# Tracing substitutions in a minibinder against an immunity protein

The target is the Immunity protein 63 domain-containing protein from the Rhizobium/Agrobacterium group.

Target sequence: MDAIDTLHDYILALWAGAADTPFPPIPRSARGDGTVYVEWRRGSYWLICEERGEEYWRREATDMDDAAFQLMSIVAGEVVRDRELAVREKADRRSTGSDDYSRWNWMYQEIELMSAIKESYGARTRANYAQVLTRSPLSKDEIDAARYPIPSTLI

Starting binder sequence: RRMTRREALRELRRLQRRFSRVNAFGGLDPDSPAARDFERRLRRLERYVPDARYQLDEIRSLR

In silico complex, binder last:
């Protein structure tokens, strides 16, 4: 079993205890659409983002747990954003420009999902979103539309 | 040029997924051609799906 299969098994064991949806296979080569793929090189996991032949970034994970966090963070973020858009599509409101949208609704869900996987993952995710919200604070409309408690430190 | 609401929501989902991959770990240079392309596409979608405004705000906050 190679290093990427080992990483995938590690992720599956953690993810299955917390999430309803299966975790996807780890790509081993560029798909050309920005899908992150993984290479094992010189004893390290490398995460690489490439679109249409252009590499946007590559990152050496500090260890297998860090690689797992980064991959799960990407997938978790996609899951919770899809959930929020689906909720908005089913709502009785006509306009998607209504003031019922809040980034906090999917940020909260991602923090909860990552916490359910591993406490340290939840803490990292919360810290990352705190930094995002420092640079781009929740608007009054987003605060009013939040369906989950917003910590006072983020307002 | 005409876009249905359903087509716009699908495109917004695609852009959000691309953005989360491209900006993972804070990697998106806000002055890059990629960041400008995101802004241009999101501005077009904002007319059909105002939710794009919040994604635009996130990109602008990188500056």
């Amino acid at each position: 079993m190679d290093a990427i299969d080992t990483l995938h098994d590690y992720i599956l064991a953690l993810w299955a205890g917390a999430a309803d949806t299966p975790f996807p296979p780890i790509p081993r080569s560029a798909r050309g659409d920005g899908t992150v793929y993984v290479e094992w090189r010189r004893g390290s996991y490398w995460l690489i983002c490439e679109e249409r032949g252009e590499e946007y970034w590559r990152r050496e994970a500090t260890d297998m747990d860090d690689a797992a966090f980064q991959l799960m963070s990407i997938v978790a973020g996609e899951v919770v954003r899809d959930r929020e858009l689906a909720v908005r599509e089913k709502a009785d409101r006509r306009s998607t420009g209504s003031d019922d949208y809040s980034r906090w609704n999917w940020m909260y869900q991602e923090i909860e999902l990552m916490s359910a996987i591993k406490e340290s993952y939840g803490a990292r995710t919360r810290a990352n979103y705190a930094q995002v919200l420092t640079r781009s604070p929740l608007s009054k409309d987003e605060i009013d539309a939040a369906r989950y408690p917003i910590p006072s430190t983020l307002i | 040029r005409r876009m249905t609401r359903r087509e716009a929501l699908r495109e917004l989902r695609r852009l959000q997924r691309r953005f989360s991959r491209v900006n993972a770990f804070g990697g998106l240079d806000p002055d890059s051609p990629a960041a400008r392309d995101f802004e241009r596409r999101l501005r077009r979608l904002e007319r059909y799906v105002p939710d794009a405004r919040y994604q635009l705000d996130e990109i602008r906050s990188l500056r």

All structures and binding effects here are computed rather than measured, and they may be mistaken.

## 1. V22I/F25S/D51E

V22I/F25S/D51E scores about level with the starting design, which is kept. In the binder's first helix, Ile22 retains valine's contacts and adds target Cys49. In the following loop, Ser25 loses the phenyl ring's contacts with target Trp57 and Arg59. In the third helix, Glu51 preserves the salt bridge to target Arg88 and also rests against it. Gains and losses may cancel.

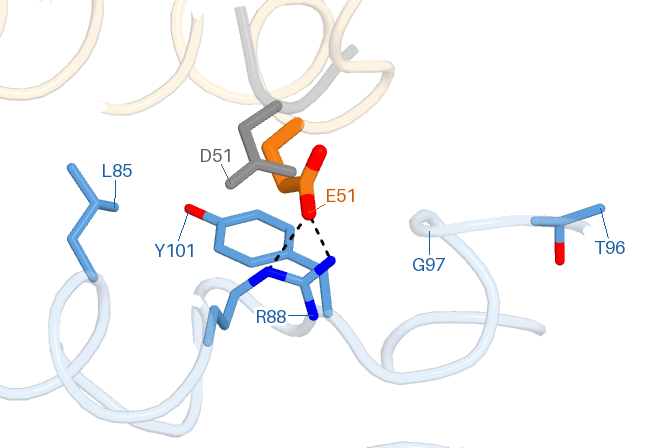
D51E near target Arg88 and Tyr101, with the old side chain gray, the new one orange and target residues blue. These views use one predicted model apiece and draw its polar contacts as dashes; a bond that most other predictions lack is treated as absent in the text.

## 2. A24R

Predicted affinity rises sharply with A24R, making this the best design so far. The binder's loop alanine sits against target Trp57 and Ile74. Arginine keeps both contacts and adds hydrogen bonds to target Gln70 and Ser73. Its hydrocarbon stem and polar tip probably suit a nonpolar patch with a polar rim. The binder also shifts, bringing its Arg13 to target Arg81 and Asp82, and its Leu28 to target Tyr56.

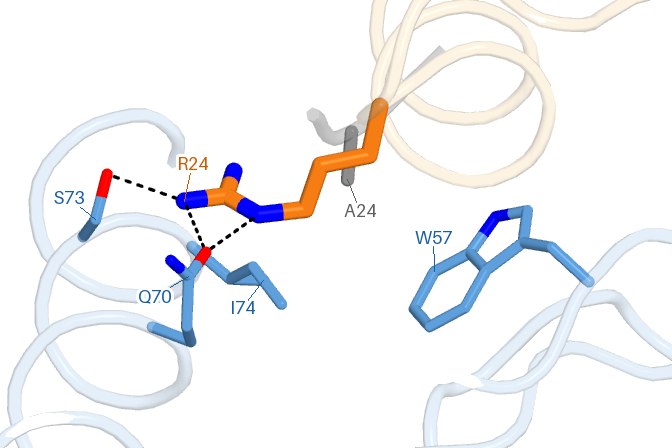
A24R with target Trp57, Gln70, Ser73 and Ile74.

## 3. L9H/L12F/V22R/R24P

L9H/L12F/V22R/R24P comes out far behind the A24R design in the prediction. The binder's first helix gains contacts: His9 meets target Glu89, Phe12 meets target Leu85, and Arg22 forms a salt bridge with target Glu51. Binder Pro24 still touches target Trp57 and Ile74 but cannot supply arginine's hydrogen bonds. That loss is a plausible cause, although this variant does not isolate it.

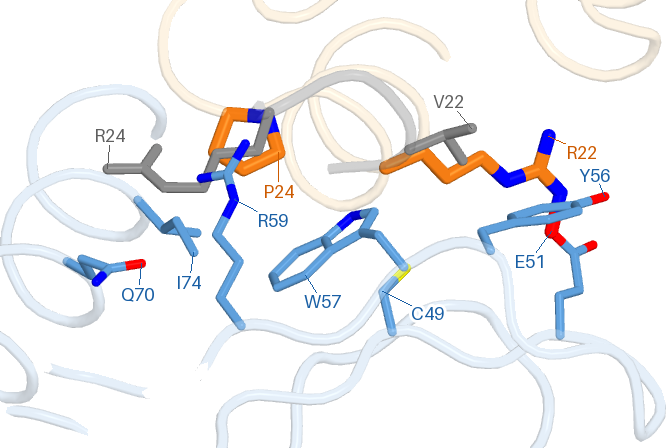
V22R and R24P with target Glu51, Tyr56, Trp57, Gln70 and Ile74.

## 4. F25R

The F25R variant is expected to be a much weaker binder than the best design so far. Binder Phe25 lies against target Trp57, Arg59 and Gln70. Arginine occupies the same site and hydrogen-bonds to Gln70, but places a positive charge beside Arg59. Repulsion and the missing aromatic face probably outweigh the new bond.

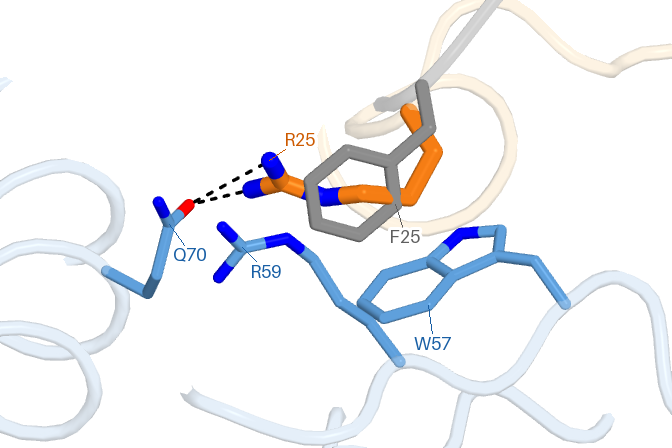
F25R with target Trp57, Arg59 and Gln70.

## 5. R6K/R13K/R53K/E58D

R6K/R13K/R53K/E58D leaves predicted affinity about unchanged and is not carried forward. Every substitution preserves charge, and binder positions 6, 53 and 58 have little contact to lose. Binder Lys13 stays against target Leu85 but gives up arginine's contact with target Arg81 and salt bridge to Asp82. As the binder shifts, its Arg5 pairs with target Glu89, which may compensate.

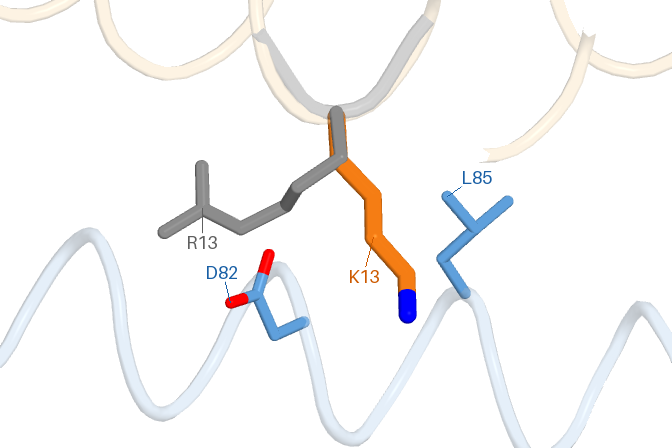
R13K with target Asp82 and Leu85, the old binder overlaid on the new pose.

## 6. L9H/D37E/P50A

L9H/D37E/P50A scores far below the best design so far. Binder His9 hydrogen-bonds to target Asp92, whereas leucine only grazes target Leu85 and Arg88. In the binder's second helix, Glu37 gains a salt bridge to target Arg52, while position 50 stays unengaged. However, the binder moves, and its Arg10 loses a salt bridge to target Glu89. With polar contacts both gained and lost, the size of the drop is unexplained.

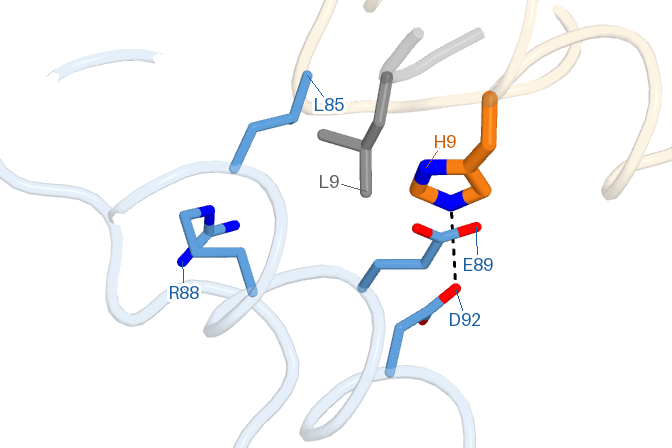
L9H with target Leu85, Arg88, Glu89 and Asp92.

## 7. Q16D/D31N/D51E/Y54P

With Q16D/D31N/D51E/Y54P, predicted affinity falls steeply. Tyr54, in the binder's third helix, contacts target Tyr101, Arg103 and Glu142 and hydrogen-bonds to Ser139. Proline retains only Tyr101 and tends to distort helices, so it is a likely contributor. Binder Glu51 also lacks aspartate's salt bridge to target Arg88. Binder Asp16 gains one to target Arg81, and loop position 31 makes no lasting contact either way.

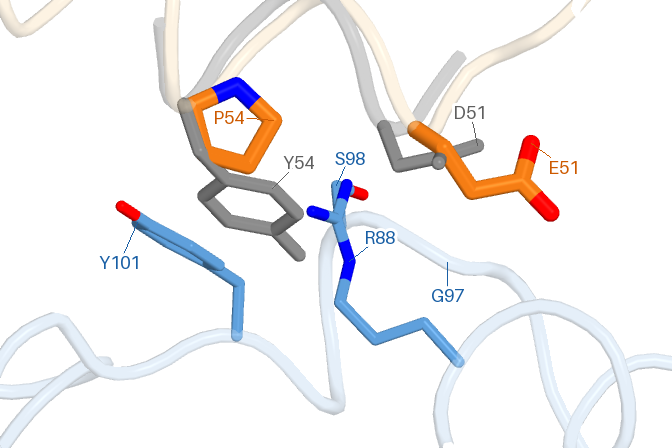
Y54P and D51E with target Arg88, Gly97 and Tyr101, the old binder overlaid on the new pose.

## 8. R18N/R24V/P50Q/S61Q

The prediction puts R18N/R24V/P50Q/S61Q far behind. The variant cannot be placed reliably on the target, so only the old contacts offer clues. Binder Asn18 lacks the charge for arginine's salt bridge to target Glu51, and the Val24 side chain cannot hydrogen-bond to target Gln70 or Ser73. These seem likelier causes than binder positions 50 and 61, which have little contact to begin with.

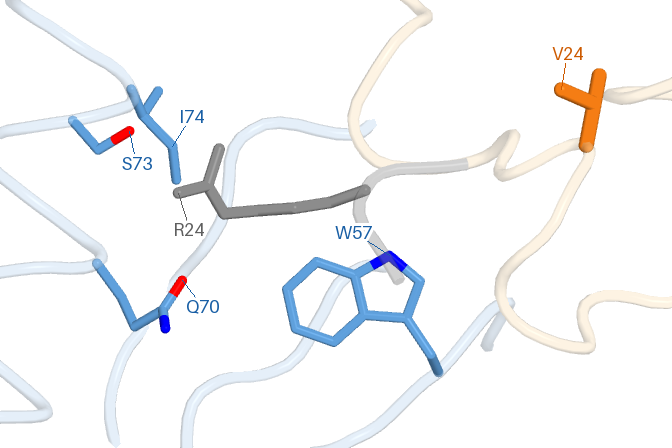
R24V with target Trp57, Gln70, Ser73 and Ile74, the variant overlaid on the earlier design's pose.

## 9. R10M/R13Q/L28I/P50F

R10M/R13Q/L28I/P50F is expected to bind much more weakly than the best design so far. The binder's first helix loses salt bridges: Met10 only brushes target Glu89, and Gln13 holds target Asp82 by a hydrogen bond instead. In the binder's loop, Ile28 loses target Tyr56, while Phe50 in the third helix adds little. Removing positive charge opposite an acidic surface may account for part of the fall.

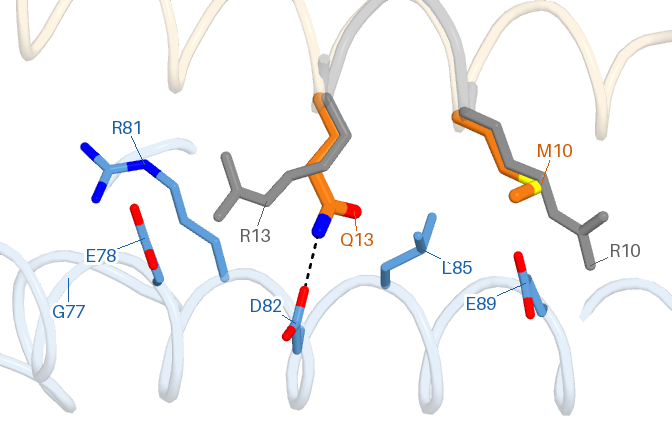
R13Q and R10M with target Arg81, Asp82, Leu85 and Glu89.

## 10. S61D

S61D scores about the same as the best design so far and is not adopted. Near the end of the binder's third helix, serine only skims target Arg135, whereas aspartate makes a hydrogen bond to it involving the backbone. The pose shifts, and binder Asp51 loses its salt bridge to target Arg88. The variant seems to trade contacts with no net benefit.

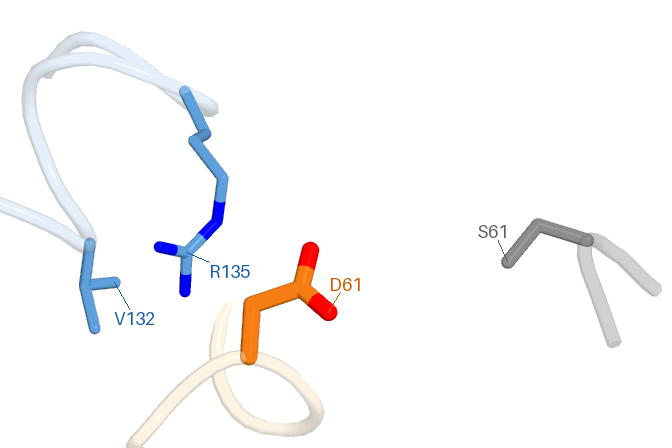
S61D with target Val132 and Arg135, the old binder overlaid on the new pose.

## 11. F25E

Predicted affinity drops sharply with F25E. In the binder's loop, glutamate forms salt bridges with target Arg59 and Arg124, but gives up phenylalanine's close fit against target Trp57, Arg59 and Gln70. Either charge at position 25 now fares badly as a single substitution. This suggests that covering the patch with an aromatic ring matters more than matching its charge, perhaps because water competes for exposed ion pairs.

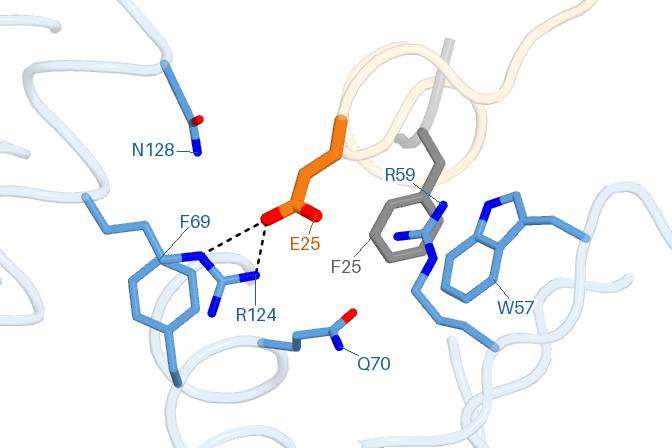
F25E with target Trp57, Arg59, Gln70 and Arg124.

## 12. R18L/R24N/F25M

R18L/R24N/F25M scores far below the best design so far. Its modelled placement is too uncertain to interpret. On the binder, Leu18 cannot form a salt bridge with target Glu51, Asn24 has less reach toward target Gln70 and Ser73, and Met25 offers no ring to target Trp57. Any of these could contribute.

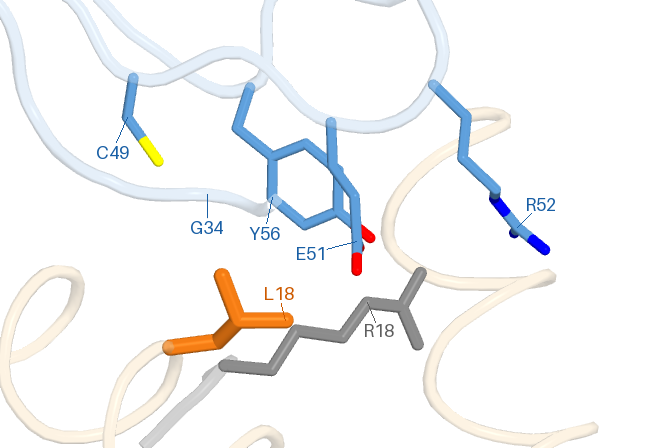
R18L with target Glu51, Arg52 and Tyr56.

## 13. R10Y

R10Y comes out roughly even in the prediction, so arginine stays. Binder Tyr10 replaces the salt bridge to target Glu89 with a hydrogen bond and also leans on target Leu85. The binder shifts, and target Glu78 pairs with binder Arg13 and Arg17 in place of Arg21. Position 10 apparently can do without a charge when it offers a hydrogen bond.

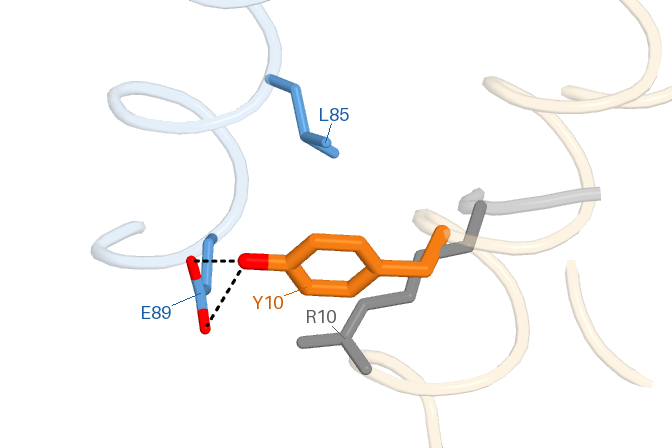
R10Y with target Leu85 and Glu89.

## 14. R5H/R13L/L28E

A much weaker binder is expected from R5H/R13L/L28E. Binder His5 rests on target Arg93 and Thr96, escaping the like charge of target Arg88 but forfeiting a salt bridge to Asp100. Binder Leu13 keeps target Arg81 and Leu85 but cannot pair with Asp82. Binder Glu28 still meets target Tyr56, now with a charged group. Lost salt bridges and a more polar loop may both matter, but their effects cannot be separated.

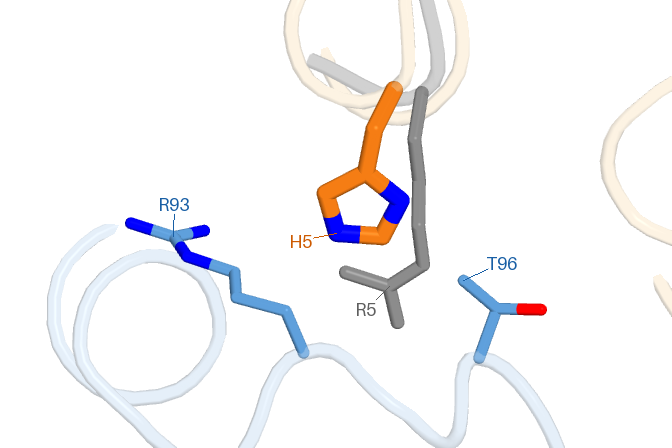
R5H with target Arg93 and Thr96, the old binder overlaid on the new pose.

## 15. V22L/D37E/P50A/D51E

V22L/D37E/P50A/D51E scores above the A24R design and becomes the best design so far. Binder Leu22 keeps target Tyr56 and reaches target Glu51, though the backbone hydrogen bond to target Trp57 is lost. The binder's own Glu51 holds target Arg88 and Tyr101 despite approaching the like charge of Asp99, and binder Arg21 gains a salt bridge to target Asp33.

Binder Glu37 and Ala50 make no lasting contact. Both also appear in variant 6, which casts suspicion on L9H there. Leucine's fit may help here, but no single substitution can take the credit.

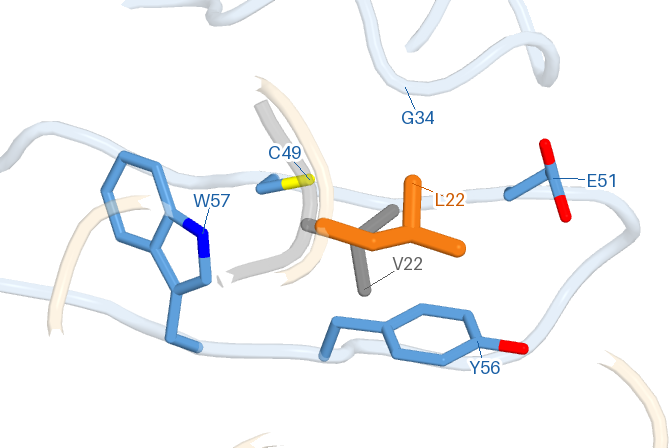
V22L with target Glu51, Tyr56 and Trp57.

## 16. R6K/F25S/A50S/R53Y

Against the updated design, predicted affinity falls heavily with R6K/F25S/A50S/R53Y. No dependable pose emerges. Beforehand, binder Arg6 pairs with target Glu89 and binder Phe25 covers target Trp57, Arg59 and Gln70, while positions 50 and 53 have little contact. Losing the ring is a reasonable suspect, yet variant 1 tolerates F25S, so any cost seems to depend on the rest of the binder.

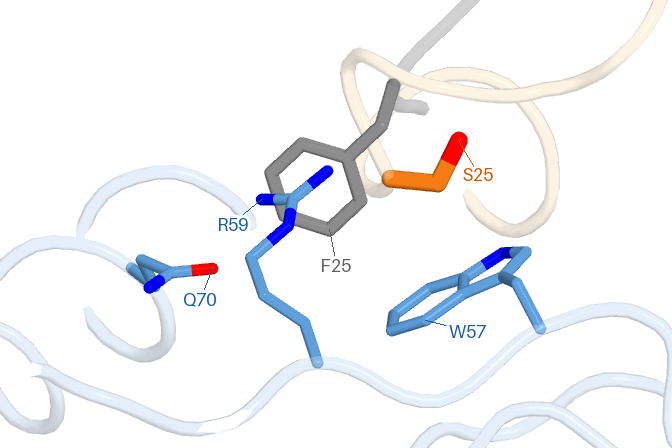
F25S with target Trp57, Arg59 and Gln70.

## 17. R10H/R53K/E58A

R10H/R53K/E58A comes out ahead in the prediction and is carried forward as the best design so far. Binder His10 stays against target Glu89, exchanging a salt bridge for a hydrogen bond much as tyrosine does. In the binder's third helix, Lys53 loses faint contacts with target Ser139 and Asp141, and position 58 remains unengaged. Alanine may stabilize that helix, but the contacts do not explain the gain.

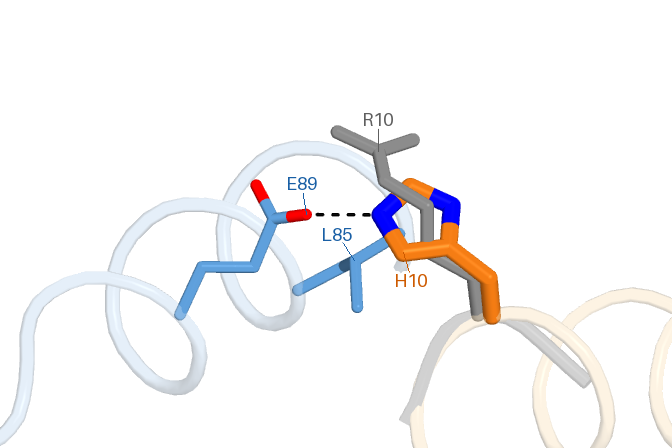
R10H with target Leu85 and Glu89.

## 18. R6K/R13K/R21V/R24E

R6K/R13K/R21V/R24E scores far below the best design so far, and its position on the target is uncertain. Both lysines are tolerated in variant 5, which points toward the other substitutions. Binder Arg21 lies along target Gly34 and Thr35 and bonds to the side chain and backbone of Asp33, a role valine cannot fill. Binder Glu24 reverses the charge and removes arginine's hydrogen-bond donors for target Gln70 and Ser73.

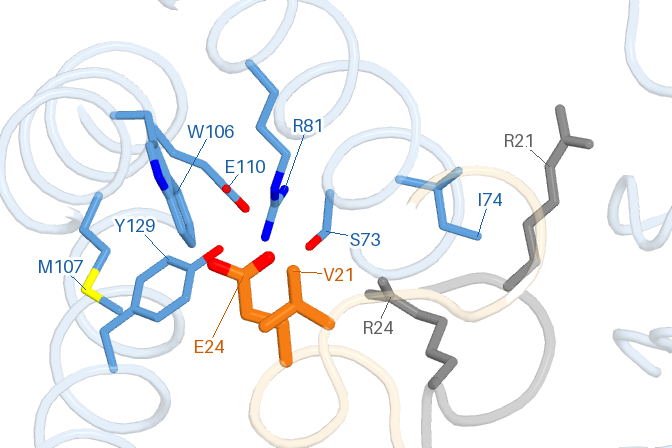
R24E and R21V with target Ser73, Ile74, Arg81 and Trp106, the variant overlaid on the earlier design's pose.

## The resulting design and what the target wants

The best design overall is variant 17, which carries R10H/V22L/A24R/D37E/P50A/D51E/R53K/E58A. It is expected to be a much stronger binder than the starting design, and its interface is predicted with confidence.

Final binder sequence: RRMTRREALHELRRLQRRFSRLNRFGGLDPDSPAAREFERRLRRLERYVAEAKYQLDAIRSLR

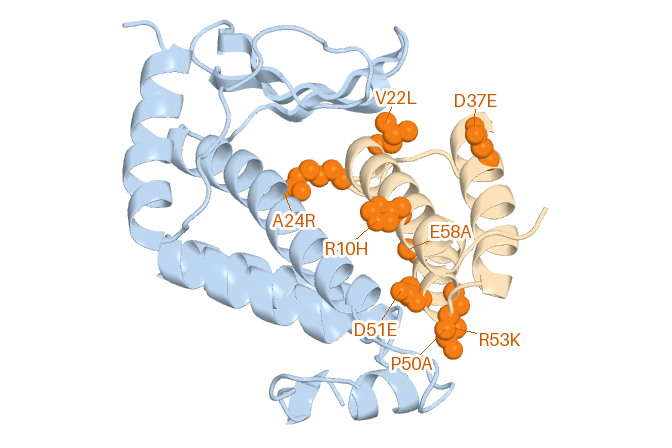
The final complex, with the target pale blue, the binder pale orange and side chains that differ from the start as orange spheres.

The predictions most clearly favor a binder loop with arginine at 24 and phenylalanine at 25, both supported by single substitutions. Arg24 lies across target Trp57 and Ile74 and hydrogen-bonds to Gln70 and Ser73, while Phe25 presents an uncharged ring to target Trp57 and Arg59.

Elsewhere the evidence comes mostly from combined substitutions and modelled contacts. In the binder's first helix, it favors positive side chains at 13, 17, 18 and 21, facing target Glu78, Asp82, Glu51 and Asp33. It also favors a hydrogen-bond donor at 10 for target Glu89, and nonpolar residues such as leucine at 22 and 28 beside target Tyr56. The third helix contributes an acidic residue at 51 for target Arg88 and a tyrosine at 54 against target Tyr101.

The predictions argue against charging binder position 25, replacing Arg24, putting proline at 54 or histidine at 9, and neutralizing positions 13, 18 or 21. A new salt bridge is not enough to justify a substitution, since several variants gain one and still score far lower.